User: The target is a CBS domain-containing protein from Alphaproteobacteria.

Target sequence: MPTRRLMPDVIRNQELSCLPPGATVRDAATLMAERRIAAVLVTEGRALKGIVTERDMTTRVVAAGLDPETTPLSSVMTADPDTLEPSATALAALDLMERRHYRHLPVAVDGEVVGMVSIRDLFAVVRTHLEDELRSREAYMFGSGYSAEATLG

Starting minibinder: MSPAERRRIKEELKADLVDLLRGGFTELRAEYIINRAEDTGLKAEVVLEVGREHPEVLEELPPSDDEIARTKAEFVSFLRRLVEVLEREEQ

All structures and binding effects here are computed, not measured.

Take N to F at position 35, in the binder's helix 2. The starting design has no reliable pose, so N35's contacts are unknown. Is the prediction a stronger binder, a weaker binder or no change?

Advisor: A weaker predicted binder. It has no reliable pose either, so contacts offer no explanation. The start remains the working design.

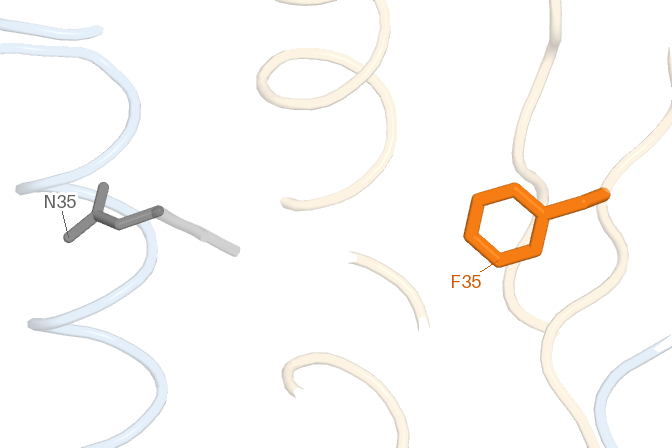
N to F at position 35, with the old side chain gray and the new one orange; target residues, blue in close-ups, are too distant to appear. In every panel, a dashed line is a polar contact in that particular model; the discussion ignores those that don't recur across predictions.

User: Tag E to S at position 31, also in helix 2 with unknown contacts, as predicted better, worse or tied.

Advisor: Worse. Its placement on the target is uncertain, as is the cause. E31 stays.

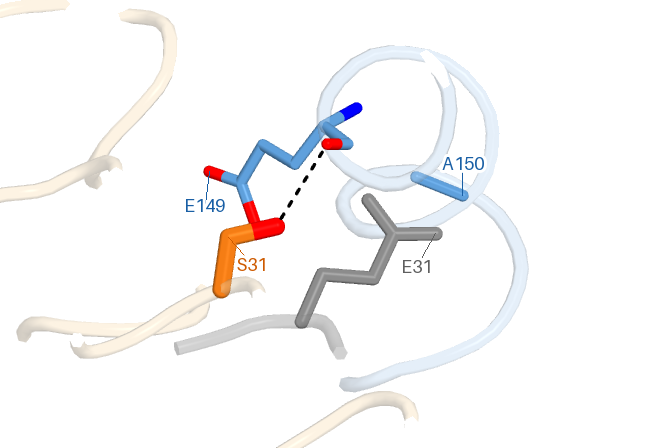
E to S at position 31, with target E149 and A150.

User: Is L to E at position 28, another helix 2 site with unknown partners, expected to strengthen or weaken the complex?

Advisor: It weakens the modelled complex. A charge replaces a hydrophobic side chain, but no trustworthy pose shows what it meets. L28 stays.

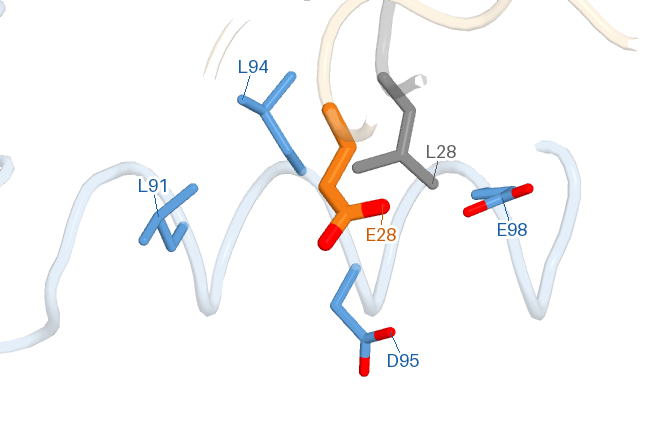
L to E at position 28, with target L91, L94, D95 and E98.

User: Classify A to H at position 44, in helix 3, as enhancing, reducing or neutral for predicted affinity. A44's contacts are also unknown.

Advisor: Enhancing. A credible pose emerges, with H44 hydrogen-bonding to target E133, though that bond need not be the cause. This becomes the working design.

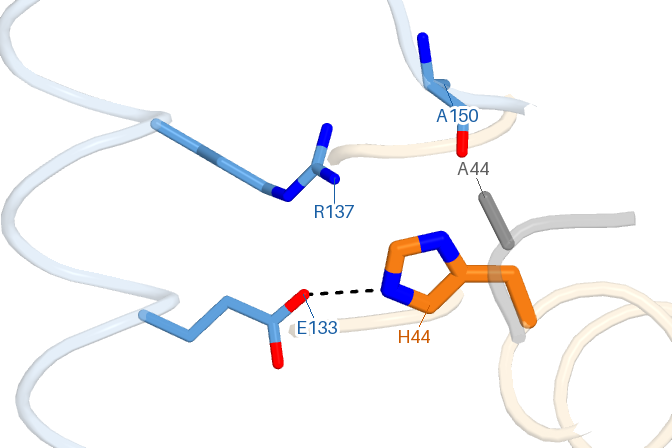
A to H at position 44, with target E133 and R137.

User: Binder E31 now lies against target L94, L122 and V126. Where does E to S at position 31 fall this time: stronger predicted binding, weaker or unchanged?

Advisor: Much weaker, and the pose becomes uncertain. Serine is probably too short to cover the hydrophobic patch that glutamate's carbon chain reaches. The swap is dropped.

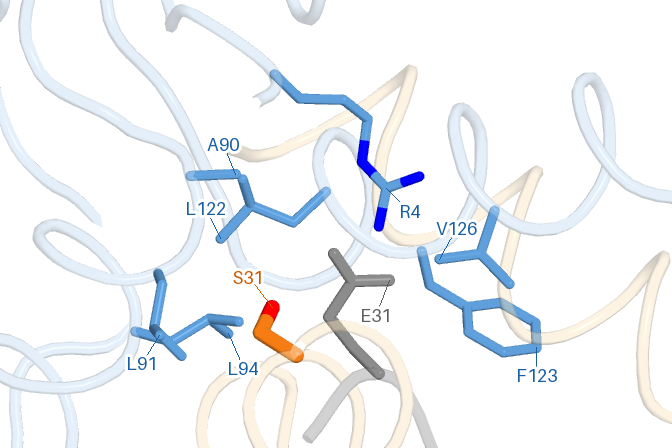
E to S at position 31, with target L94, L122 and V126.

User: Binder N35 hydrogen-bonds to target R4, and binder H44 to target E133. Is N to W at position 35, with H to M at position 44, predicted better, worse or tied?

Advisor: Worse, with no dependable pose. Tryptophan's bulk or the loss of histidine could be responsible, but the two cannot be separated. Neither swap is kept.

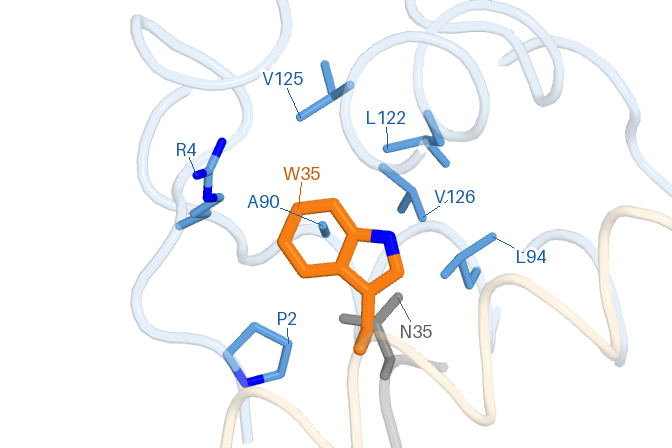
N to W at position 35, with target P2, R4 and L94.

User: Consider E to I at position 31 with D to L at position 39, both in helix 2. E31 touches target L94, L122 and V126, while D39 grazes target L91. Does the modelled complex strengthen or weaken?

Advisor: It strengthens greatly in the prediction, and both swaps enter the working design. I31 keeps those partners and adds target F123, while L39 meets target P2. Binder E27 gains a salt bridge to target R103, and binder N35 shifts from target R4 to M1 and P2. Replacing acids with hydrophobic side chains likely suits this nonpolar surface, though neither swap earns the credit alone.

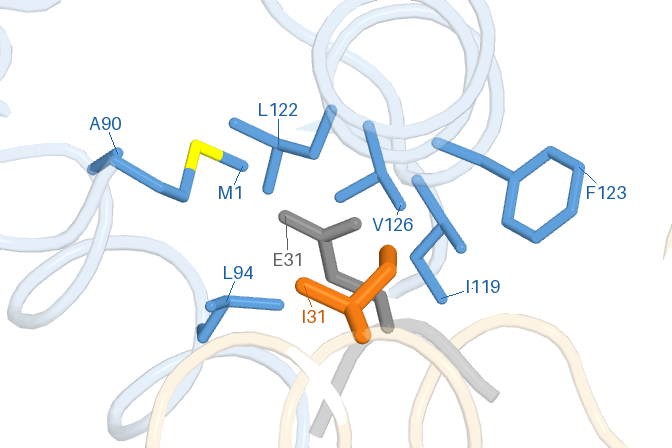
E to I at position 31, with target L94, L122, F123 and V126.

User: Binder L39 rests on target P2, and E89, in the binder's helix 4, forms a salt bridge with target R137. Classify the predicted effect on affinity of L to F at position 39 with E to R at position 89.

Advisor: Affinity-reducing, so both are dropped. F39 still meets P2, but R89 puts a positive charge beside R137. Repulsion is a plausible cause, although F39 may contribute.

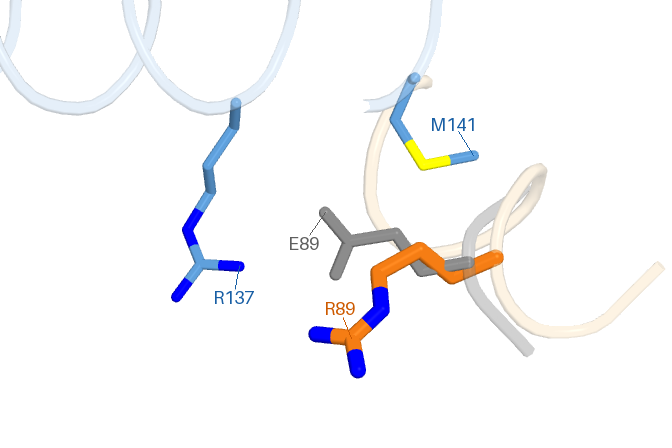
E to R at position 89, with target R137 and M141.

User: Binder L86, in helix 4, only brushes target R137. Sort L to A at position 86: stronger predicted binder, weaker or no change?

Advisor: A much weaker predicted binder. A86 has no lasting target contact, and binder H44 picks up R137. That hardly explains so large a loss; perhaps leucine supports the binder's own fold. L86 stays.

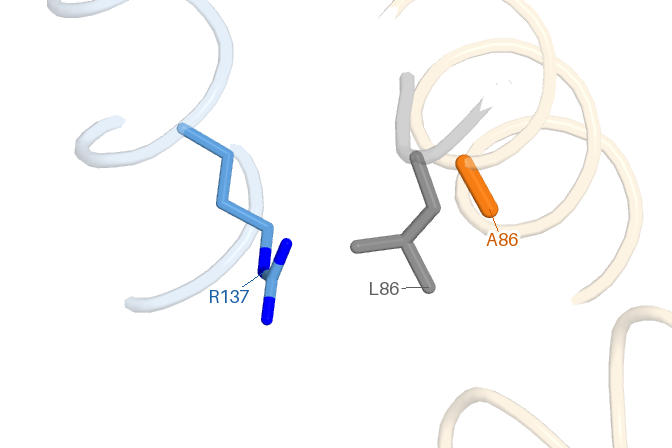
L to A at position 86, with target R137.

User: Binder I31 covers target L94, L122, F123 and V126, and E74, in the binder's helix 4, leans on target R127. Tag I to E at position 31 with E to Q at position 74: predicted better, worse or tied?

Advisor: Far worse, with no reliable pose. Returning a charge to the hydrophobic patch is the likely cost, but Q74's share is unknown. Neither is kept.

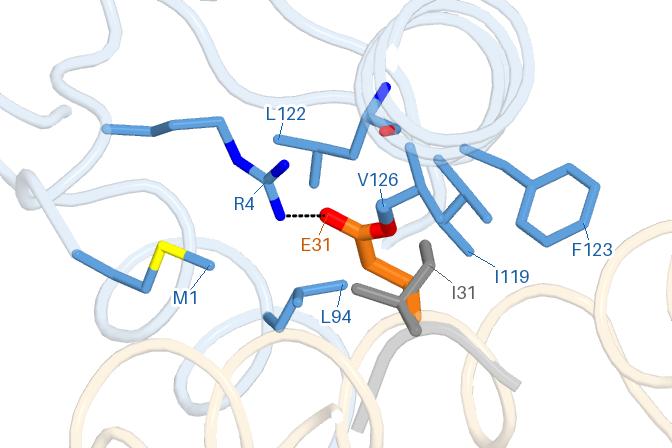
I to E at position 31, with target L94, L122, F123 and V126.

User: Binder L39 touches target P2, while R81, in the binder's helix 4, contacts target L134 and pairs with target E138. Is L to Y at position 39 with R to L at position 81 expected to strengthen or weaken the complex?

Advisor: It weakens the modelled complex. Y39 only skims P2, and L81 keeps L134 but loses the salt bridge. Binder L28 and Y32 also lose contacts with target E98 and D95, respectively. Either swap could be responsible, and both are dropped.

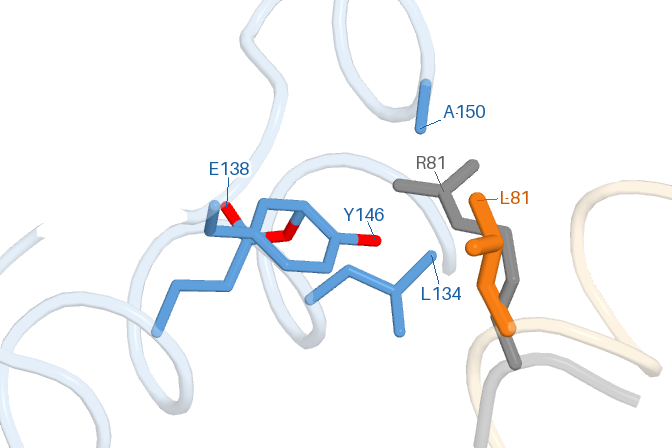
R to L at position 81, with target L134 and E138.

User: Binder E27, in helix 2, forms a salt bridge with target R103 and touches target I119 and F123. Is E to K at position 27 computed to be affinity-enhancing, affinity-reducing or neutral?

Advisor: Affinity-reducing. K27 retains the nonpolar contacts but loses the bridge, and binder E67 loses its own to target R120. This positively charged area seems to prefer an acid, so E27 stays.

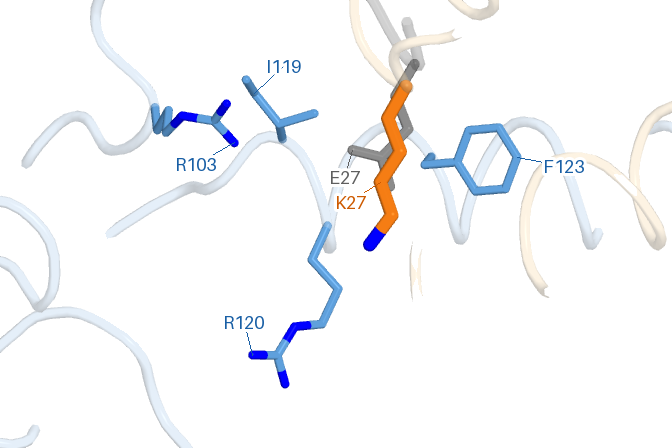
E to K at position 27, with target R103, I119, R120 and F123.

User: Binder H44 hydrogen-bonds to target E133. Which bin fits H to P at position 44: stronger predicted binder, weaker or no change?

Advisor: Essentially no change. P44 grazes target R137, and binder E89 gains contact with target M141. The hydrogen bond appears dispensable, or its loss is offset. The working design keeps H44.

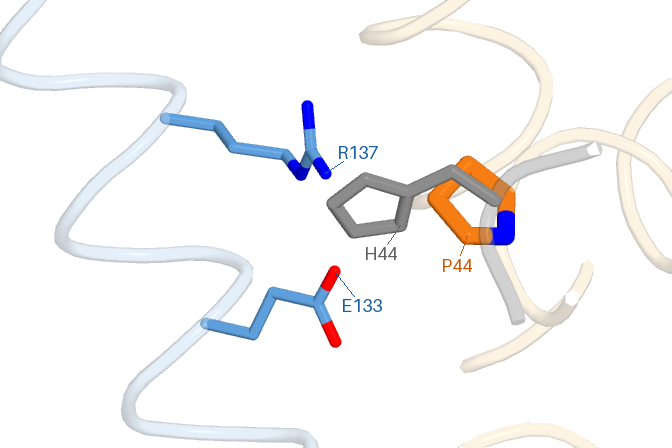
H to P at position 44, with target E133 and R137.

User: Binder N35 now sits against target M1 and P2. In this setting, is N to F at position 35 predicted better, worse or tied?

Advisor: Far better, and it joins the working design. F35 keeps both partners and reaches target A90, L91, L94 and V126, probably burying more hydrophobic surface. The same swap hurts the starting design, so the ring may need the pose established with I31, L39 and H44.

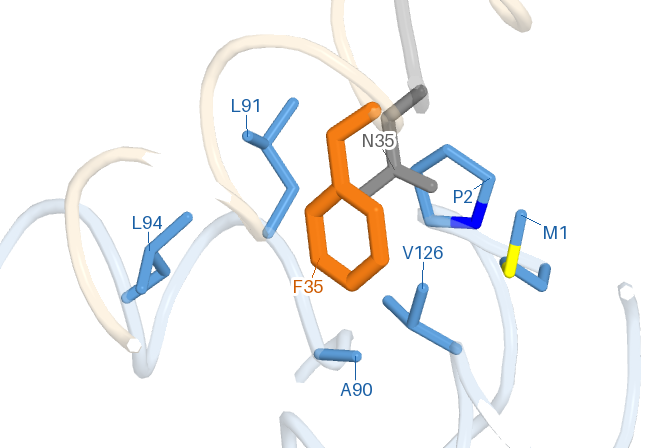
N to F at position 35, with target M1, P2, A90, L91, L94 and V126.

User: In the binder's helix 2, L28 contacts target E98 and I119, and A30 just reaches target F123. Does L to W at position 28 with A to E at position 30 strengthen or weaken the predicted complex?

Advisor: It weakens it sharply, leaving no convincing pose. Tryptophan may crowd the interface, or glutamate may sit poorly beside F123's ring. Neither is carried forward.

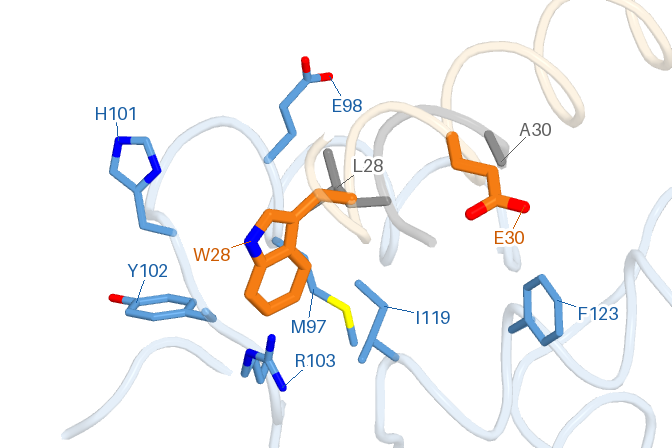
L to W at position 28 and A to E at position 30, with target E98, I119 and F123.

User: Binder F78, in helix 4, lies across target R127, L130, E131 and L134. Classify F to I at position 78 by its predicted effect on affinity.

Advisor: Roughly neutral. I78 loses only L134, while binder K43 gains contact with target L130. A smaller hydrophobic side chain apparently suffices, but the working design keeps F78.

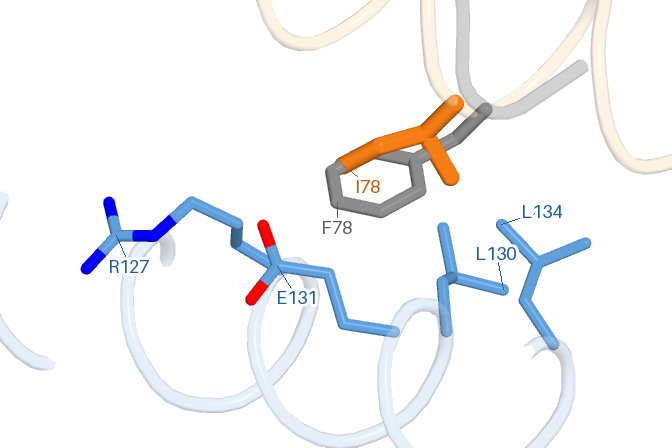
F to I at position 78, with target R127, L130, E131 and L134.

User: Which design ranks best overall, and what does this target want?

Advisor: The design carrying I31, F35, L39 and H44 ranks far above the start, with a confidently predicted interface.

Its sequence: MSPAERRRIKEELKADLVDLLRGGFTELRAIYIIFRAELTGLKHEVVLEVGREHPEVLEELPPSDDEIARTKAEFVSFLRRLVEVLEREEQ

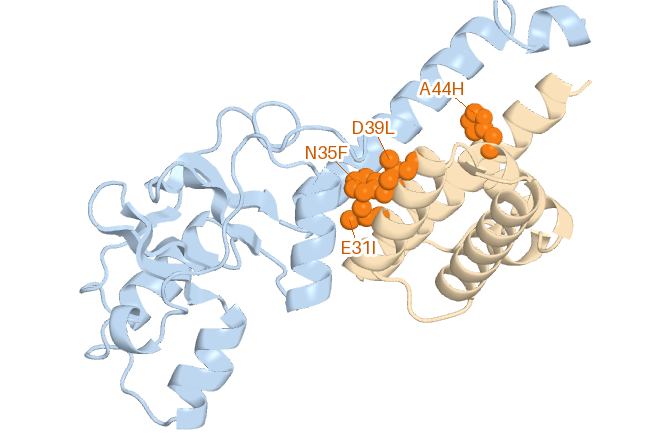
The final complex, with the target pale blue, the binder pale orange and side chains that differ from the start as orange spheres.

The predictions favor a hydrophobic face on binder helix 2: isoleucine at 31 against target L94, L122, F123 and V126, leucine at 39 against target P2 and, in that setting, phenylalanine at 35 between them. Around this face they favor complementary charges, with binder E27, R81 and E89 meeting target R103, E138 and R137, respectively, though only E27 is tested alone. Binder position 44 accepts histidine or proline, and 78 accepts phenylalanine or isoleucine.

They disfavor serine at binder position 31, lysine at 27 and alanine at 86, even though L86 scarcely meets the target. Paired swaps also warn, less certainly, against acids at 30 or 31, aromatic rings at 28 or 39, and a positive charge at 89.